The starting design is a minibinder that lays two helices against a bacterial glutathione peroxidase, at a site made mostly of loops.

Target sequence: MNGAANIYDFTARDIDGKERSLSEYRGKLLLIVNTASQCGFTYQYKGLEELHRKYAAQGVEVLGFPSNQFGKQEPGDENEIKNFCSLTYDVTFPMFAKIDVNGPQAHPLYDYLTREKGGGLLGRKIKWNFTKFLIGRDGKVIGRYAPTAKPEELDAVIARKL

Starting design: GEEGLSEEEQKEVERVEHGIMRFLFLEAEVNEKILENSTDEKERIRATAALRAIGFIQDYLEREYR

Modelled complex:
Amino acid sequence: MNGAANIYDFTARDIDGKERSLSEYRGKLLLIVNTASQCGFTYQYKGLEELHRKYAAQGVEVLGFPSNQFGKQEPGDENEIKNFCSLTYDVTFPMFAKIDVNGPQAHPLYDYLTREKGGGLLGRKIKWNFTKFLIGRDGKVIGRYAPTAKPEELDAVIARKL
Amino acid sequence: GEEGLSEEEQKEVERVEHGIMRFLFLEAEVNEKILENSTDEKERIRATAALRAIGFIQDYLEREYR
Repeated sequence: MNGAANIYDFTARDIDGKERSLSEYRGKLLLIVNTASQCGFTYQYKGLEELHRKYAAQGVEVLGFPSNQFGKQEPGDENEIKNFCSLTYDVTFPMFAKIDVNGPQAHPLYDYLTREKGGGLLGRKIKWNFTKFLIGRDGKVIGRYAPTAKPEELDAVIARKL
Repeated sequence: GEEGLSEEEQKEVERVEHGIMRFLFLEAEVNEKILENSTDEKERIRATAALRAIGFIQDYLEREYR
């Protein structure tokens, strides 16, 4: 996967355990977010779901990738995570199985994302939960946003890329 | 749960950690805006140093809490 030109050559296991090709999202604008259920930023699930509902009919998807790498704030298994997202925040956008986003066991998608948008002077690594990547309709990374960039603040960015 | 900390103390540590992480991201934003907008050479040098230090601190905290 090193040297990939876009995200469509990657696969990831969804939260139900089914292997999914990211080529399923070809032509869509994507917001890829690493998530956690026990984080001070977890309230952002609400805004992420609002973006999903607002823009789904216009070819926008939000993709959630749980990770336990930041403060061990995602300790539960995929069933517990799925139930939390659905019951607490009414999440309907695609959720994936828990992954590593940094280090030698990082999912290849996240090696690609951080290579394409490396964080400038802050450095390449994912810094905390709820880091966002915006993916163009051609599968290329067009933006990276810190956890403090709320989903509602990304609305205008997404609207300009419809 | 951890040796030496009560459950209540652990929750407060988590609140403080969240506040520190949020502060670092907001300070990074301030300095990134300086580099986008400023032509003052000294101001730009300080912003560059701040961003490098902030990134180092963020990486340190990520490693310690992984």

Every structure and outcome here is a computational prediction, and none comes from an assay. On the binder's first helix, His18 rests against target Gly40 and Phe41, while Met21 and Phe25 meet target Trp128. Binder Ala28, Thr48, Leu51 and Ile54 gather around target Leu121 and Leu122. Farther along the second helix, Asp59 forms a salt bridge with target Lys127. Each round makes one edit to the parent, the best design so far.

Does the Phe25→Met variant hold on to the target more tightly?

Seemingly not; its predicted grip loosens greatly. In the parent, Phe25 lies against target Lys127, Trp128, Ala146, Pro147 and Thr148, but the methionine variant cannot be placed reliably. A thin, flexible chain probably cannot replace the broad ring.

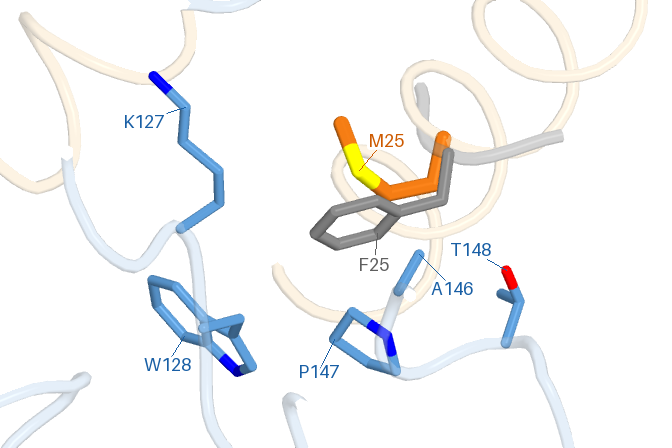
Phe25→Met overlaid on the parent's pose, with the old side chain gray, the new one orange, and target Lys127, Trp128, Ala146, Pro147 and Thr148 blue. Dashes in these pictures mark polar contacts in a single prediction; the text counts only contacts that most of the models share.

Should I expect Glu17→Leu to leave binding intact, or change it?

Change it for the better, the prediction says. Glu17, on the first helix, has no steady partner, whereas leucine settles against target Trp128. A nonpolar side chain plausibly helps bury that large ring. The edit is carried forward.

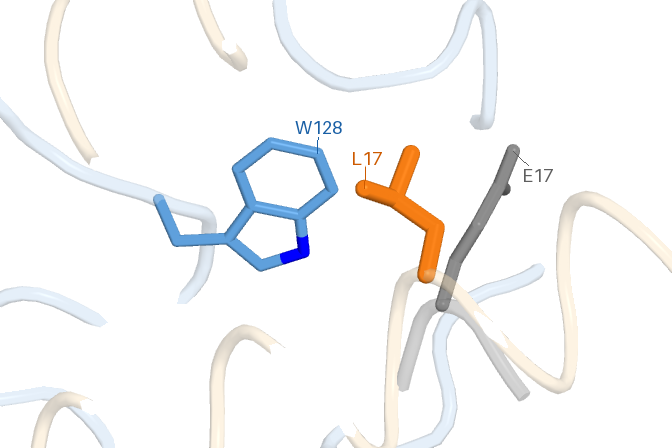
Glu17→Leu beside target Trp128.

Would Glu62→Ile be considered an affinity-maturing change?

No, it sharply erodes predicted affinity. Glu62, on the second helix, contacts target Phe70 and hydrogen-bonds to target Asn102. Isoleucine's side chain cannot make that bond, which may be why no dependable bound arrangement emerges.

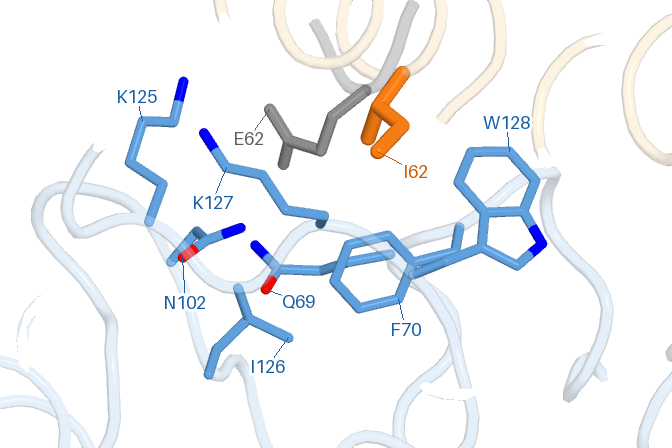
Glu62→Ile overlaid on the parent's pose, among target residues including Phe70, Asn102 and Lys125.

How does Ala28→Ile alter the interaction with the target?

The modelled interaction is greatly diminished. Ala28, on the first helix, sits against target Leu122, and with isoleucine the binder's placement becomes uncertain. There may be room for little more than a methyl group.

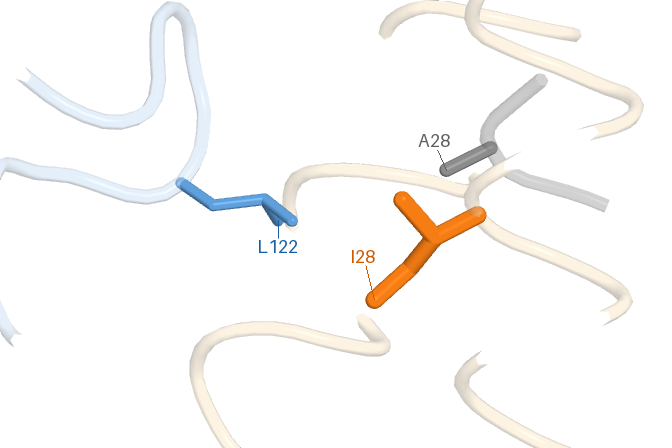
Ala28→Ile beside target Leu122.

Does the Phe25→Ser variant grip the target more firmly?

Seemingly not; its computed hold is far weaker, and no trustworthy complex results. Small, polar serine offers little to the target patch around Trp128 and Pro147. Together with the methionine round, this suggests that the ring's size and shape both matter.

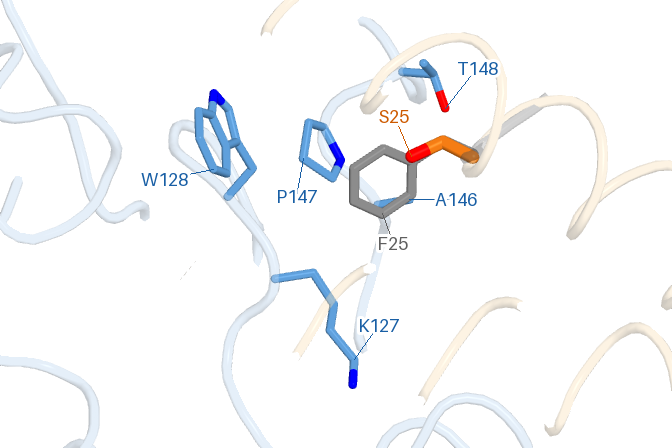
Phe25→Ser overlaid on the parent's pose, with target Lys127, Trp128, Ala146, Pro147 and Thr148.

Will Ile54→Trp leave binding as it is, or change it?

Predicted binding changes much for the worse. Ile54 reaches from the second helix to target Leu122, while the variant has no reliable docking position. Tryptophan is probably too bulky for this spot.

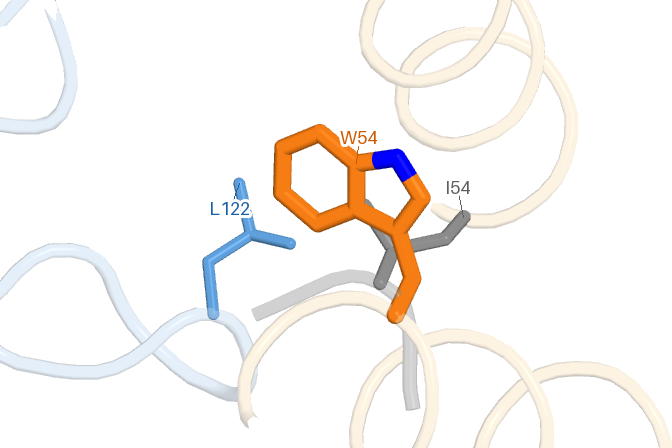
Ile54→Trp overlaid on the parent's pose, beside target Leu122.

Would Ile54→Leu count as affinity maturation?

No, computed affinity falls steeply, and again the binder cannot be placed with confidence. Leucine matches isoleucine in size but branches farther from the backbone, so the fit against target Leu122 seems to depend on shape as well as bulk.

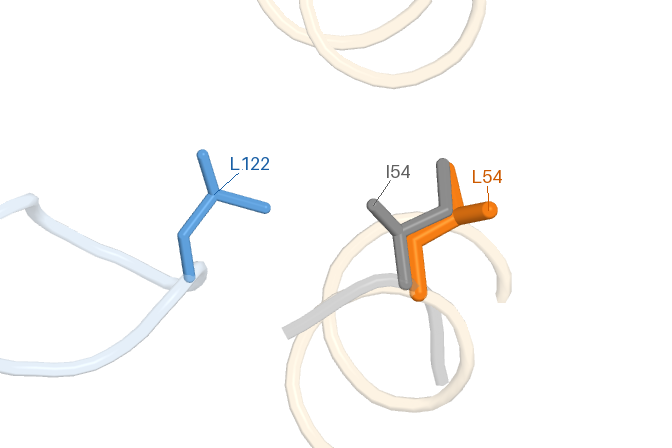
Ile54→Leu overlaid on the parent's pose, beside target Leu122.

What does Gly55→Arg do to the interaction?

It severely diminishes the predicted interaction. Gly55, on the second helix, only grazes target Leu122 and Lys127, yet arginine leaves the complex ill defined. Having no side chain here may let the helix approach the target loop closely.

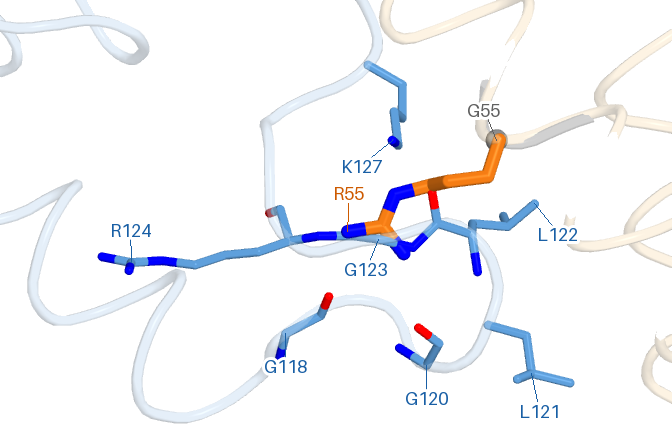
Gly55→Arg overlaid on the parent's pose, with target residues including Leu122, Arg124 and Lys127.

Does the Gly55→Lys variant hold on more tightly?

Seemingly not; its modelled grip is far looser, with no convincing placement. Like arginine, lysine puts a long, positive chain near target Lys127. Crowding, charge repulsion or both could be responsible.

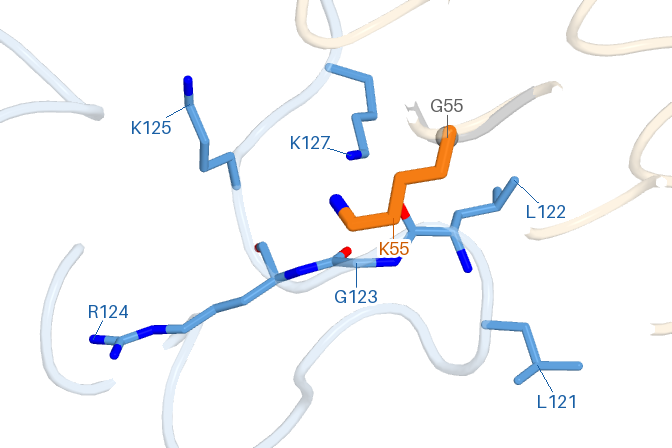
Gly55→Lys overlaid on the parent's pose, with target residues including Leu122, Lys125 and Lys127.

Should I expect Glu2→Tyr to preserve binding, or shift it?

Predicted binding shifts for the better. Glu2, in the binder's opening loop, makes no lasting contact. Tyrosine leans on target Gly71 and Lys72 and hydrogen-bonds to the Gly71 backbone, so its hydroxyl-tipped ring appears to suit this edge of the site. The edit joins Leu17 in the parent.

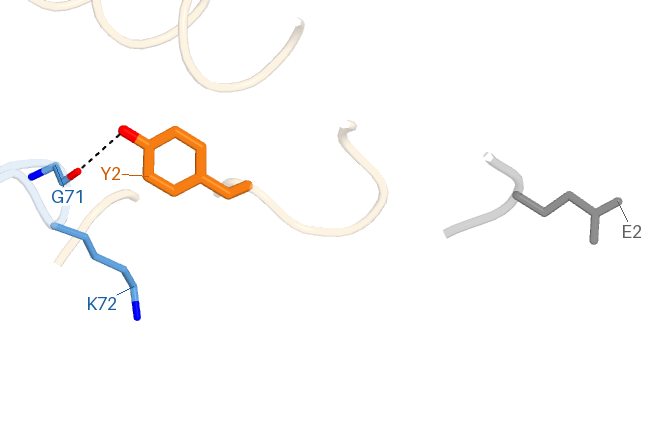
Glu2→Tyr, with the old binder overlaid on the new pose, beside target Gly71 and Lys72.

Is Glu14→Gly an affinity-maturing change?

Yes, predicted affinity rises greatly. Glu14, on the first helix, only brushes target Gln38, Gly71 and Gln73. With glycine, the binder's backbone hydrogen-bonds to Gln73. Elsewhere, binder His18, Arg22 and Phe25 gain contacts with target Trp128, Phe41 and Leu122, respectively. Binder Tyr2 loses its bond and contact with target Gly71, and binder Met21 parts from target Lys127.

Glycine usually costs a helix some stability, but removing the side chain may let this one seat more closely. The edit is carried forward.

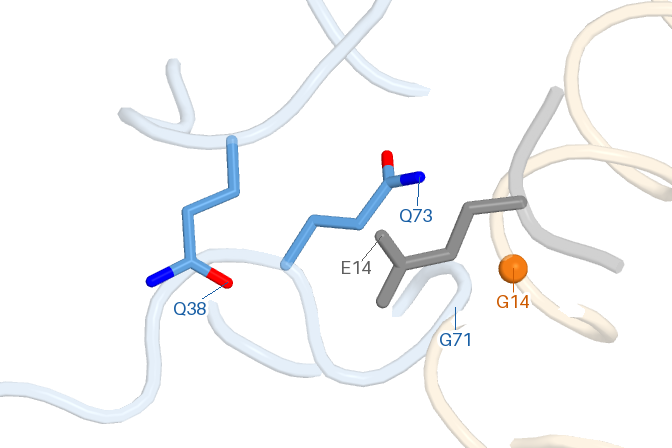
Glu14→Gly with target Gln38, Gly71 and Gln73.

How does Arg15→Lys affect the interaction?

It leaves the computed interaction essentially unaltered. Both positive side chains merely skim target Gln73 from the first helix, so little seems to be at stake. The parent keeps arginine.

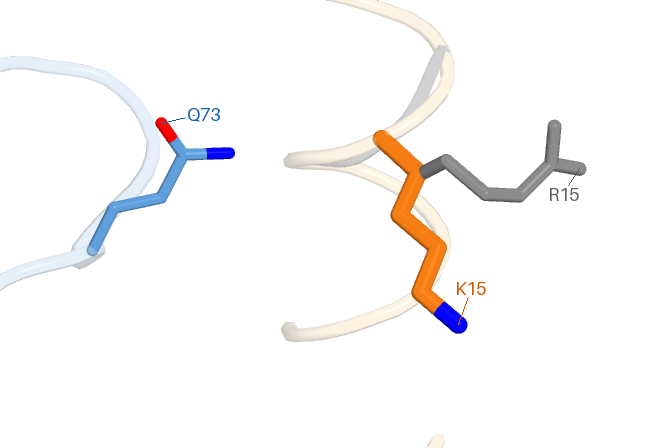
Arg15→Lys beside target Gln73.

Does the His18→Ile variant cling more tightly to the target?

Seemingly not; its predicted grip slackens markedly. His18 spans target Gly40, Phe41 and Trp128, whereas isoleucine retains only Trp128. The branched chain apparently cannot bridge these surfaces as the flat ring does.

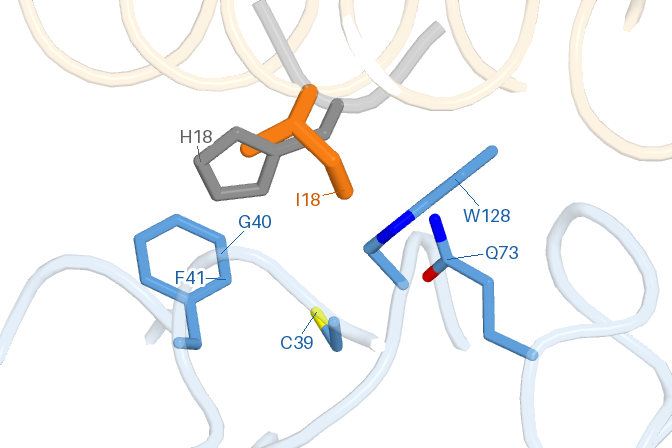
His18→Ile with target Cys39, Gly40, Phe41, Gln73 and Trp128.

Would His18→Leu leave binding intact, or change it?

Modelled binding becomes far worse. Leucine keeps the contacts with target Gly40, Phe41 and Trp128, and binder Asp59 gains one with target Lys125, but binder Gly14 loses its hydrogen bond to target Gln73. Histidine's shape or polarity may help position the helix in a way that nonpolar contact alone does not.

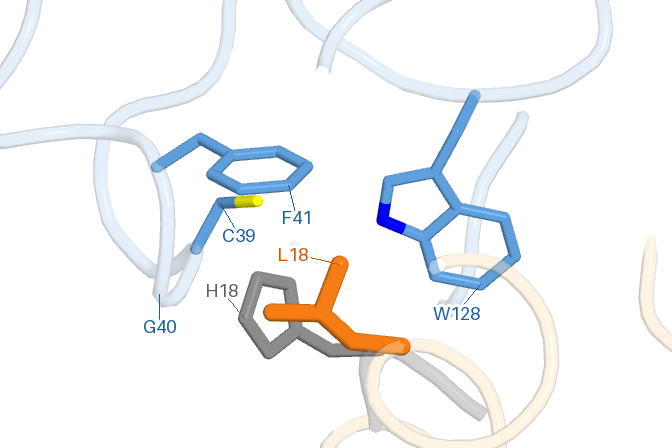
His18→Leu with target Cys39, Gly40, Phe41 and Trp128.

Does Leu26→Ile mature affinity?

No, predicted affinity stays about flat. Leu26, on the first helix, scarcely reaches target Thr148, and isoleucine has no consistent contact. That light touch seems dispensable, and the parent is unchanged.

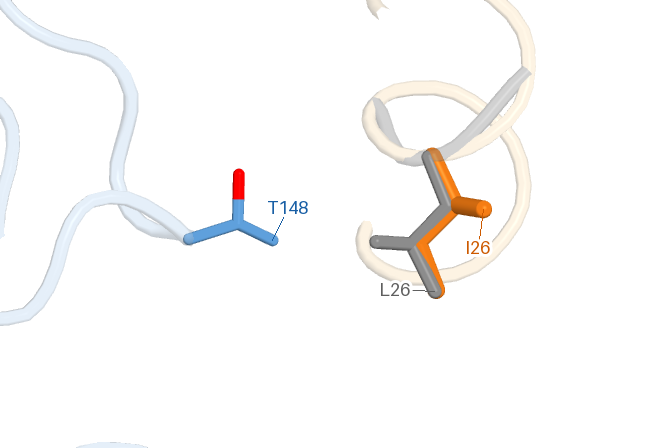
Leu26→Ile beside target Thr148.

How does Arg66→His alter the interaction?

The predicted interaction is diminished. Arg66, at the binder's end, contacts target Gln69 and lies near the like charge of target Lys125. Histidine keeps the Gln69 contact, adds a hydrogen bond to it and avoids the charge conflict, so the contacts do not explain the loss. Arginine stays.

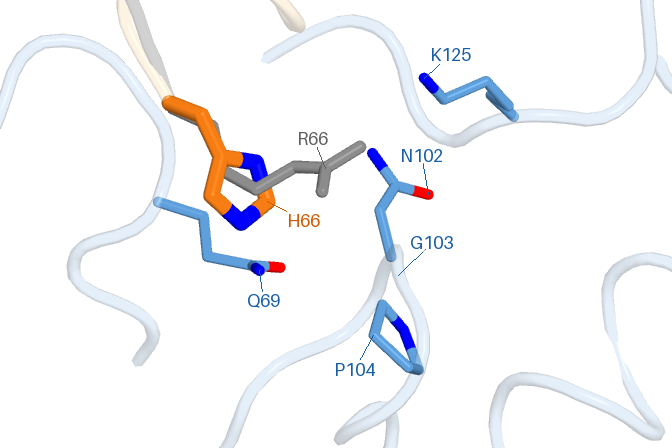
Arg66→His with target Gln69, Asn102, Gly103, Pro104 and Lys125.

Does the Gln58→Met variant take a tighter hold of the target?

Seemingly not; its computed grip stays similar. Gln58, on the second helix, lies along target Lys127, and methionine reaches target Leu122 as well. Binder Met21 regains Lys127 while binder Phe25 loses Leu122, so the changes may cancel out. The parent keeps glutamine.

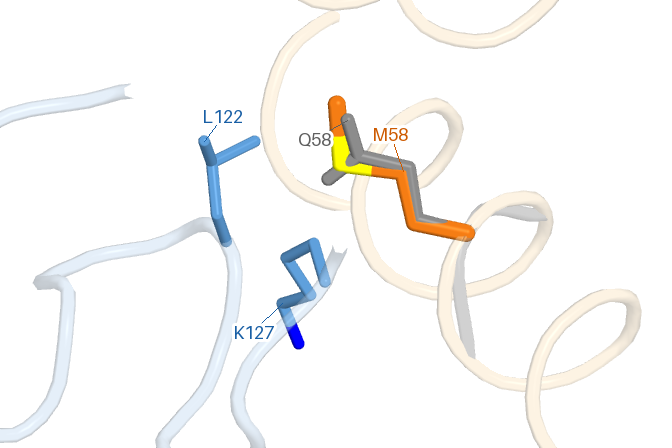
Gln58→Met with target Leu122 and Lys127.

Which design ranks best overall?

It is the one carrying Glu2→Tyr, Glu14→Gly and Glu17→Leu. It is predicted to bind far better than the start, and its interface is modelled with confidence.

Final design: GYEGLSEEEQKEVGRVLHGIMRFLFLEAEVNEKILENSTDEKERIRATAALRAIGFIQDYLEREYR

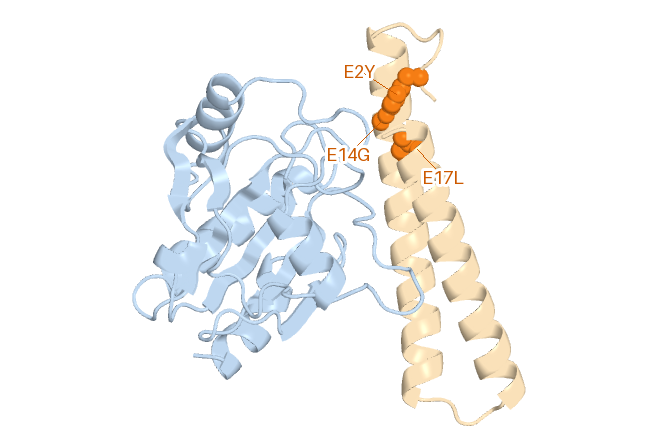
The whole final complex, with the target pale blue, the binder pale orange and the side chains that differ from the start as orange spheres.

What does this target want from a binder?

The predictions favor a first helix that covers target Trp128 and its surroundings, with nonpolar Leu17 and Met21, histidine at position 18 and phenylalanine at 25. Both rings resist the replacements tried, even nonpolar ones. Glycine is favored at binder position 14, where the backbone bonds to target Gln73, as is tyrosine at position 2, against target Lys72.

Around target Leu122, they favor an exact fit from the binder's small Ala28, branched Ile54 and bare Gly55. Farther along, the best design is polar: binder Asp59 pairs with target Lys127, and binder Glu62 hydrogen-bonds to target Asn102 and forms a salt bridge with target Lys125. Arginine is preferred to histidine at binder position 66, for unclear reasons.

Binder positions 15, 26 and 58 tolerate the modest swaps tried, without gain. The predictions argue against added bulk at 28, a different shape at 54, long positive chains at 55, and trading the acid at 62 for a nonpolar side chain.